# Substitutions in a minibinder against a DjlA domain protein

The target is a co-chaperone DjlA N-terminal domain-containing protein from unclassified Bacteroidota.

Target sequence: MNLIKLTSTHYFGFLYLAFAHLTDGIYTREEQLTIWKLIKNWTGSEITKGEFAHVMDEVMEWYKHTMDQEDFEEEVFDIARRINEYVWFDKEKRIESLKNLKTIALADNRYIKNEKIWIKKIAQIWEIDLRALKNILTE

Starting binder: EALTPEEEALQRELERLLAEFFRTLDPRKAEEVLRKLEEVKNPRVFRRALRRARRAAGVYPPPVEELIEALAEFLAEERRRQ

Predicted complex (target, then binder):
């Protein structure tokens, strides 16, 4: 039995992937590069492309087996809760991450009502006030 | 939907067993998990327990639909090592 220890890169990778609108489990190079740019700034400048690609391979397998499940939405919110347990994940990073989720969802012009609802729920989980959230959602 | 009190108790027990197994890889815990899963009639109980156990142990286990087979294979390998 292979048990992979989940890191902050795995949790952010899954969260960002959930907003990337992946169909049939296909993961485009453009989406990978976008997610890599967002994550490397937070995990320190030391994560290599090879390390990130390996983590995202593991995340993709996790995502594929989760995306069609009845509890997929609950998995996304549990990941947001786990991310919020990191001491370094302060208010500025929470706001930046919400902006990143919106940017990823808009990247393929498929930003849908459900993803807006998810951003609102994640903002509640991360305890972001309504004025900051309104600013994020309006532009 | 809300789980019944009996389903919640089963979910909490299964969550505890799964988390202990993921942290230890103890064959006895794997056997306890498989036995407890026989009591699960509502698939939400299993899915919720597994999700919470993953969070508690901080690991990526085999996916839900493959977990029972993976546990059985794990136990078969442990018996061959004896």
């Amino acid at each position: 039995m292979n048990l992979i220890k989940l890191t902050s890169t795995h949790y952010f990778g899954f969260l960002y992937l959930a907003f990337a609108h992946l169909t049939d489990g296909i993961y485009t190079r453009e989406e990978q590069l976008t997610i890599w740019k967002l994550i490397k700034n937070w995990t320190g400048s030391e994560i290599t492309k090879g390390e990130f690609a390996h983590v995202m391979d593991e995340v993709m397998e996790w995502y594929k087996h989760t995306m069609d499940q009845e509890d997929f939405e609950e998995e996304v919110f549990d990941i947001a809760r786990r991310i919020n347990e990191y001491v370094w994940f302060d208010k500025e990073k929470r706001i930046e991450s919400l902006k990143n989720l919106k940017t990823i969802a808009l990247a393929d012009n498929r930003y849908i009502k459900n993803e807006k609802i998810w951003i609102k729920k994640i903002a509640q989980i991360w305890e972001i006030d309504l004025r900051a959230l309104k600013n994020i959602l309006t532009e | 939907e809300a789980l019944t009190p009996e389903e919640e108790a089963l979910q909490r027990e299964l969550e505890r067993l799964l988390a202990e197994f993921f942290r230890t890889l103890d064959p006895r815990k794997a056997e306890e998990v498989l036995r407890k899963l026989e009591e699960v009639k509502n698939p939400r109980v299993f899915r919720r327990a597994l999700r919470r156990a993953r969070r508690a142990a901080g690991v990526y286990p085999p996916p839900v639909e493959e977990l029972i087979e993976a546990l059985a294979e794990f136990l078969a390998e442990e018996r061959r090592r004896q």

All structures and binding effects here are computed, and confirming them would take experiments.

## Round 1

The binder substitutions are R47H, A70L and L71A. R47, on helix 3, forms a salt bridge with target E70; on helix 4, A70 grazes target M1 and L71 rests against it. With these changes, binding would probably be compromised. No reliable complex emerges, so the lost charge pair and altered packing are only suspects.

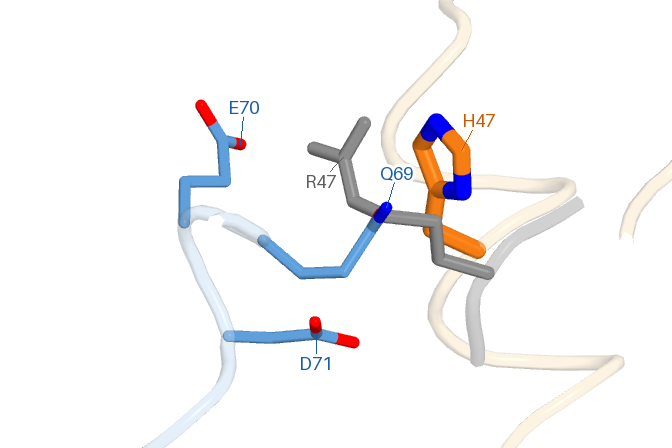
R47H near target Q69, E70 and D71, with the old side chain gray, the new orange and target residues blue. Each close-up shows one of several predicted models, with close polar atoms joined by dashes; the text follows the consensus of the predictions, so the two can differ.

## Round 2

Next come R44K, E65R and E66I. Binder R44, on helix 3, brushes target E70; in the loop before helix 4, E65 skims target H65 and Q69, while E66 has no lasting partner. The predicted consequence is a loss of affinity. The binder's placement is uncertain, and such light contacts explain little.

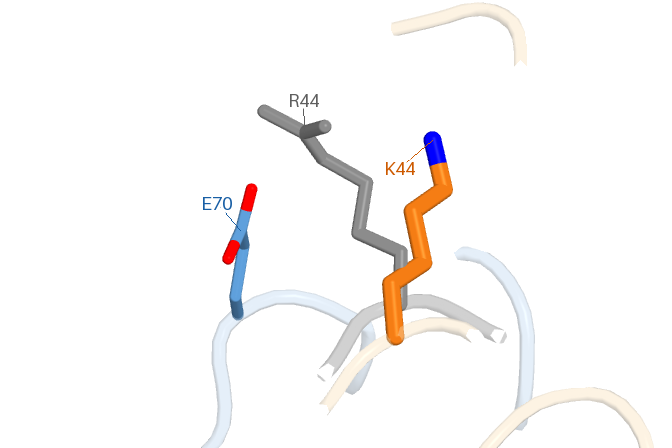
R44K beside target E70.

## Round 3

A70S alone adds a hydroxyl where the binder grazes target M1. Probably, it leaves the binder holding less tightly. Without a dependable pose the cause is unclear, and may be particular to this surrounding sequence.

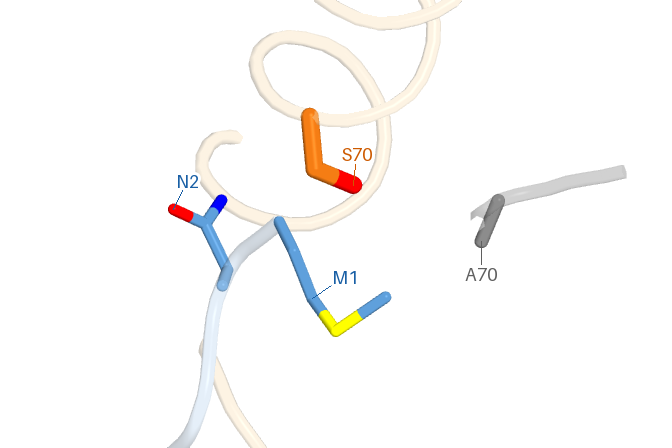
A70S, overlaid on the earlier pose, with target M1 and N2.

## Round 4

R44I removes a binder charge at the fringe of target E70. Per the model, affinity hardly changes. The docking is doubtful, but the arginine apparently contributes little at this stage.

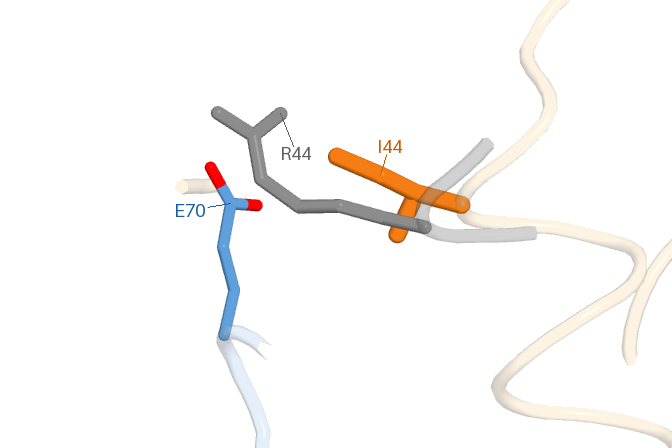
R44I beside target E70.

## Round 5

F21K, L25I and A70D come together. Binder F21, on helix 1, lies against target M1, which A70 grazes; loop residue L25 just reaches target L3. Binding afterwards is predicted to be weaker. The geometry is unresolved, though charges beside a greasy methionine could be costly to desolvate.

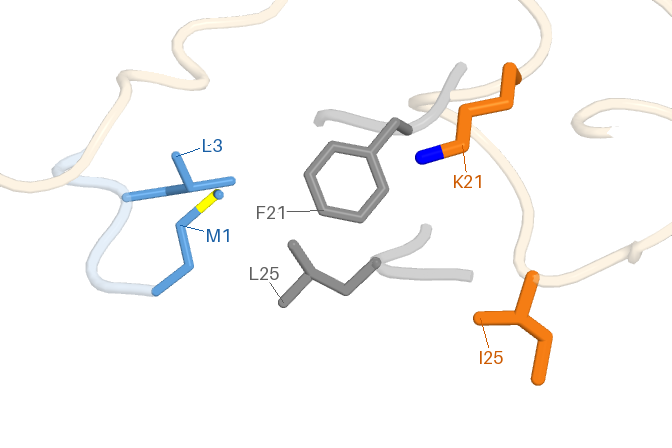
F21K and L25I, overlaid on the earlier pose, with target M1 and L3.

## Round 6

E1M changes the binder's first residue, which has no steady hold on the target. If it were made, binding would probably be about the same. The complex is poorly defined, but indifference fits a position outside the interface.

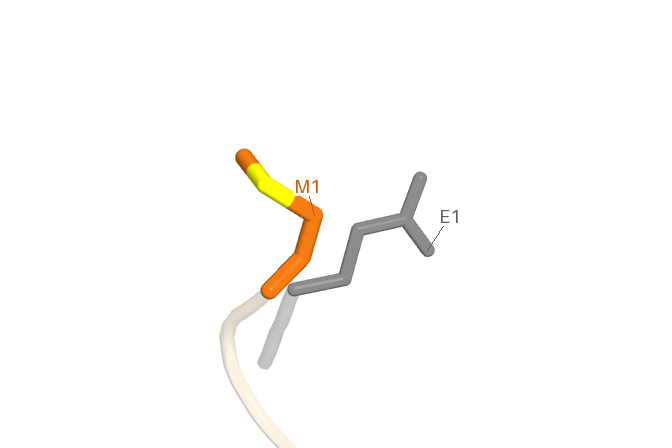
E1M, with no target residue close enough to draw.

## Round 7

F22S removes the binder's helix 1 ring that leans on target L3. The computed effect on complex formation is a loss. No trustworthy pose results; serine presumably covers the leucine poorly.

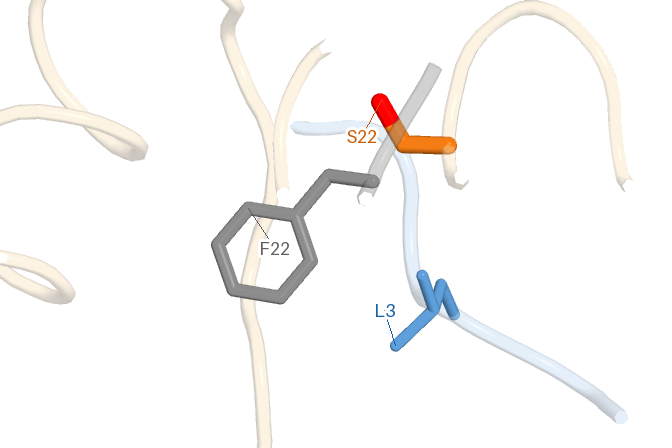
F22S beside target L3.

## Round 8

R54V replaces a helix 3 arginine paired with target E75, and E66W enlarges an unengaged binder loop residue. Together they probably loosen binding. The variant cannot be placed reliably, and the missing salt bridge cannot be separated from valine's poor helix propensity or tryptophan's bulk.

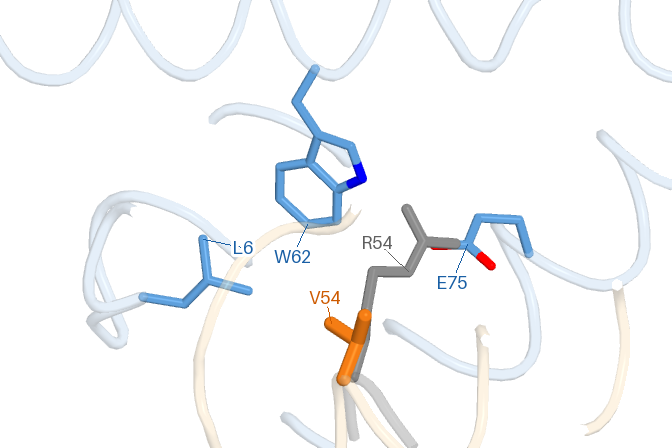
R54V with target L6, W62 and E75.

## Round 9

G58D adds a side chain just before the binder's strand, where glycine makes a backbone hydrogen bond with target L6. Per the model, affinity rises greatly, and this variant replaces the starting design as the current lead.

D58 keeps the backbone bond, hydrogen-bonds to and packs against target Y11, and forms a salt bridge with target R82. Binder R55 leaves target E85 for E75 and also engages Y11. The carboxylate likely helps by reaching a hydroxyl and a positive charge that glycine cannot use.

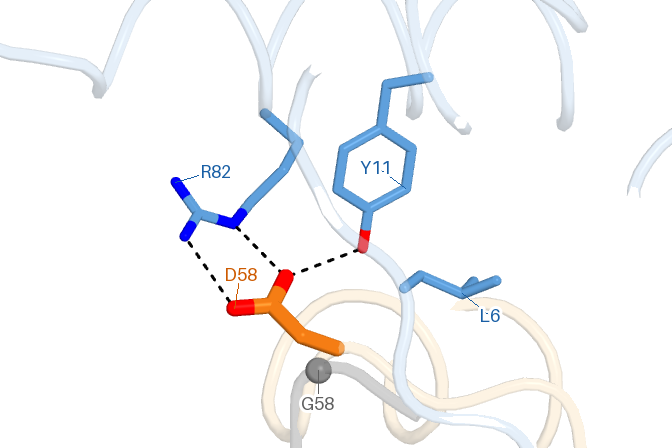
G58D with target L6, Y11 and R82.

## Round 10

This round combines R51E, V59I and E65G. Binder R51, on helix 3, pairs with target D71, E74 and D78. Strand residue V59 skims target L3, I4 and L6, and E65 brushes target Q69. Predicted binding is far weaker, with no credible docking. Repulsion between glutamate and the acidic patch is the likeliest cause, though it is not tested alone.

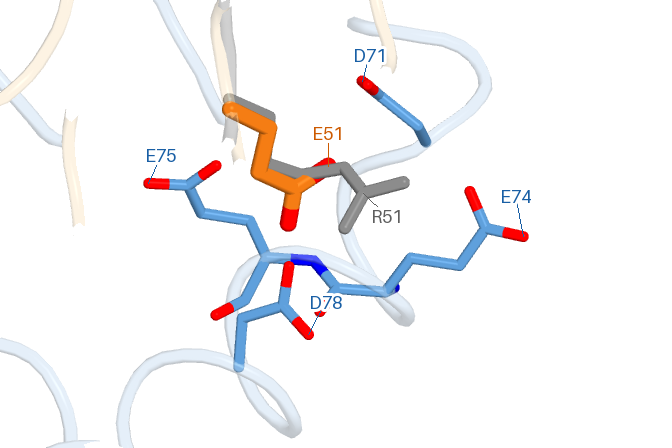
R51E, overlaid on the earlier pose, with target D71, E74, E75 and D78.

## Round 11

The binder takes L25I, R55T and E65Q. R55, on helix 3, engages target Y11, E75, D78 and I79; L25 grazes target M1 and L3, and E65 target Q69. With these substitutions, binding would probably be much the same, and they are not kept.

T55 sits against target D78 and R82, while binder L67 replaces P62 against target M1. The new packing may offset the arginine's lost interactions.

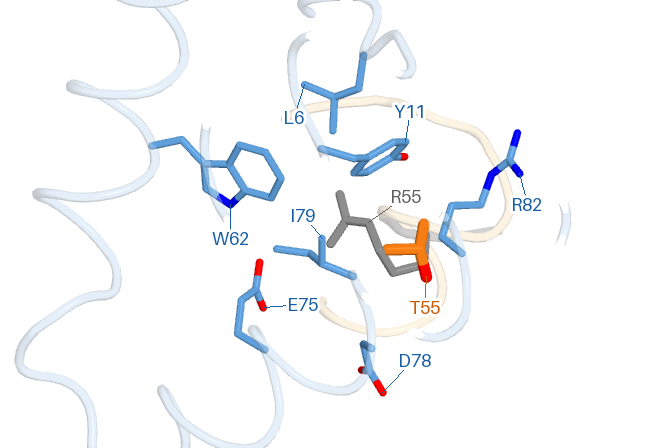
R55T with target Y11, E75, D78, I79 and R82.

## Round 12

F22L and F74Y alter binder rings resting on target L3 and M1, respectively. The expected result is a loss of affinity. L22 still meets target L3, but on helix 4, Y74 and L71 let go of target M1 as L67 picks it up. Poorer hydrophobic packing at either site could be responsible.

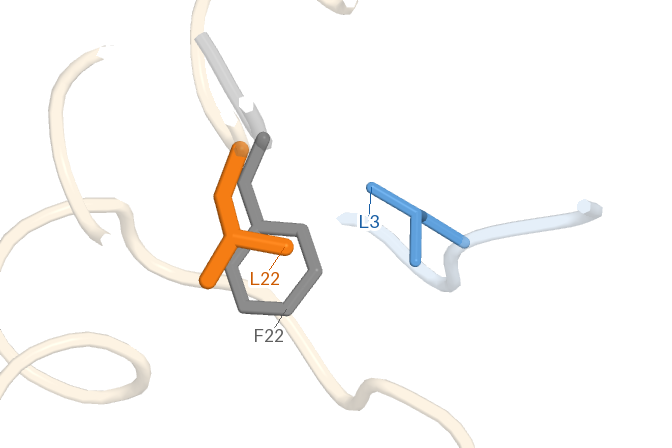
F22L beside target L3.

## Round 13

F22M and R54E change the binder's contact with target L3 and its salt bridge to target E75. Probably, they leave it binding far less tightly. No convincing complex forms. Glutamate facing glutamate suggests repulsion, perhaps compounded by losing the ring.

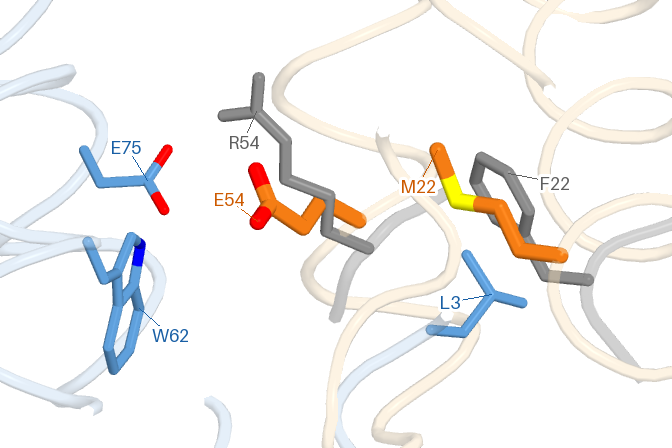
R54E and F22M, overlaid on the earlier pose, with target L3, W62 and E75.

## Round 14

Here the substitutions are R52N, R55H and D58Y. Binder R52, on helix 3, brushes target D78; R55 and D58 share target Y11 and pair with target E75 and R82, respectively. Per the model, affinity falls.

N52 disengages and H55 only grazes target D78. Y58 keeps its backbone bond and leans on target R82, which probably cannot repay the lost salt bridges and hydrogen bonds to target Y11.

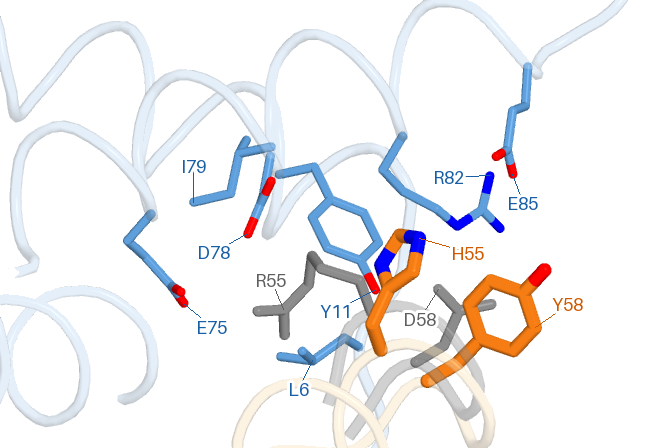
D58Y and R55H with target L6, Y11, E75, D78 and R82.

## Round 15

R47S, L71Y and F74L replace the binder's partner for target E70 and helix 4 residues covering target M1. Binding is computed to be weaker. None of the new side chains holds a steady contact, and binder F21 also leaves target M1. Fresh packing by binder V59 and P63 apparently fails to compensate.

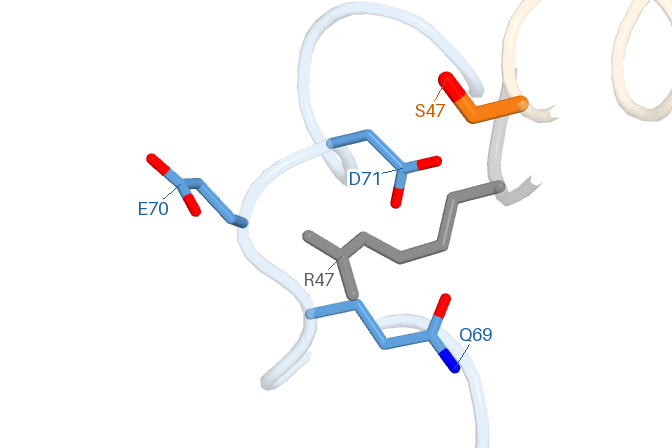
R47S with target Q69, E70 and D71.

## Round 16

R54M, P62F and A70S arrive together. Binder R54 pairs with target E75, while loop residue P62 rests on target M1 and A70 grazes it. With these changes, binding would probably improve, and all three join G58D in the current lead.

F62 makes a backbone hydrogen bond with target N2 and nestles against target I4, E61 and H65. Binder S70 packs against target M1, binder E65 hydrogen-bonds to target H65, and M54 retains only glancing contacts. Unlike proline, phenylalanine offers a backbone NH and an aromatic surface, a plausible source of the gain, although no variant isolates it.

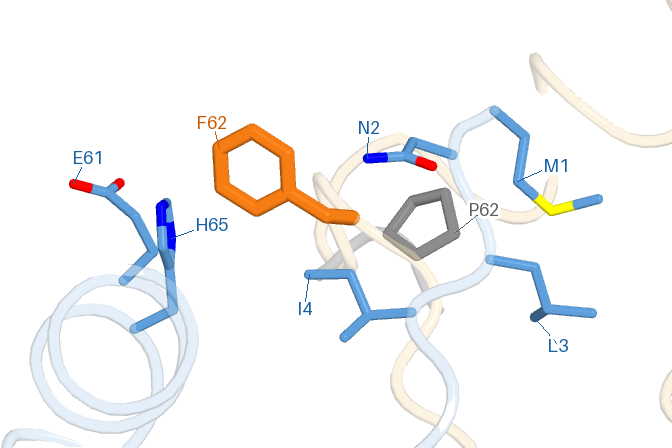
P62F with target M1, N2, I4, E61 and H65.

## Round 17

R55T is paired with V64R. Binder R55 now lies against target Y11, D78 and I79 and bridges to E75; loop residue V64 just reaches target H65. The modelled consequence is a gain in affinity, and both enter the current lead.

T55 rests on target R82, while R64 hydrogen-bonds to target T66 and takes up the salt bridge with E75. Binder L67 and L71 settle onto target M1. The loop may be a better place from which to reach the acid, but credit belongs to the pair.

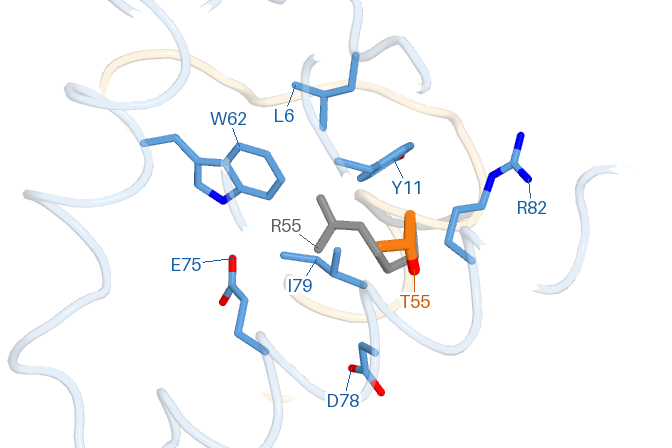
R55T with target Y11, E75, D78, I79 and R82.

## Round 18

R52Y and D58Y put tyrosines where the binder brushes target D78 and where it engages target L6, Y11 and R82. Probably, they leave binding much weaker. The pose is unreliable, but losing the aspartate's polar interactions would fit rounds 9 and 14; Y52 may also contribute.

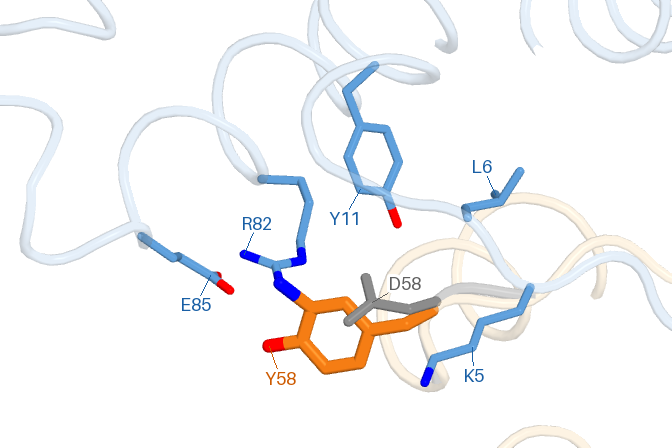
D58Y with target L6, Y11 and R82.

## Round 19

R47Q neutralizes the binder arginine paired with target E70, and V59I enlarges a strand residue skimming target I4 and L6. Predicted binding is about the same, so the current lead stands.

Q47 hydrogen-bonds to target D71, and I59 lies against target K5 and L3. These gains may balance the lost salt bridge and the approach of binder E1 to the like-charged target E70.

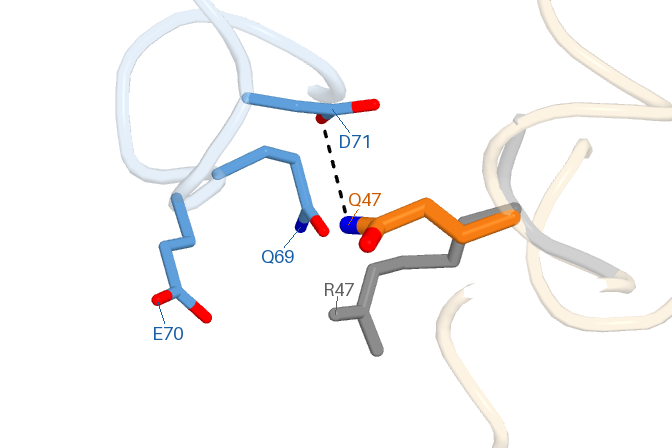
R47Q with target Q69, E70 and D71.

## The resulting design and what the target favors

The best design carries R54M, T55 from R55T, G58D, P62F, V64R and A70S. It is predicted to bind far better than the start, with a confidently modelled interface.

Final binder: EALTPEEEALQRELERLLAEFFRTLDPRKAEEVLRKLEEVKNPRVFRRALRRAMTAADVYPFPREELIESLAEFLAEERRRQ

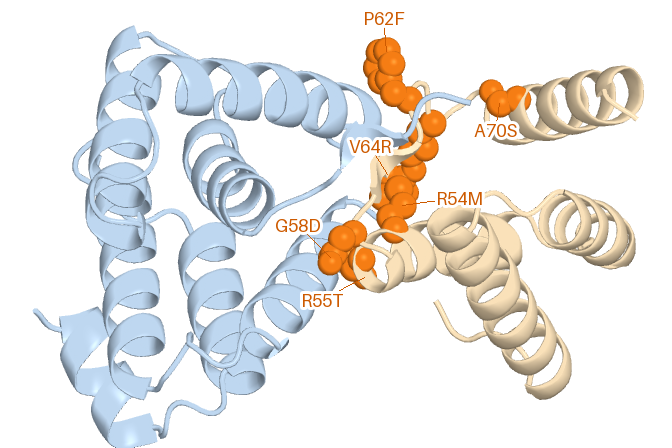
The final complex, with the target pale blue, the binder pale orange and side chains that differ from the start as orange spheres.

The predictions favor a binder that pairs its backbone with the target's N-terminal segment: binder D58, Y60 and F62 against target L6, I4 and N2. Aspartate at 58, reaching target Y11 and R82, is the only improvement shown in isolation. Aromatic rings at 60 and 62 add packing around target I4, W62 and H65.

They also favor hydrophobic cover for target M1 and L3, supplied by binder F21, F22, L67 and L71, and positive charge along the target's acidic stretch from E70 to D78. Binder R51 sits at the center of that stretch, supported by R44, R47 and R64. Individual charges seem negotiable, since binder arginines 54 and 55 are replaced in improved designs, with R64 eventually serving target E75.

The models argue against acids at binder 51 or 54, tyrosine at 58, shrinking F22, and charges beside target M1. Except for F22S, those warnings rest on substitutions made in combination.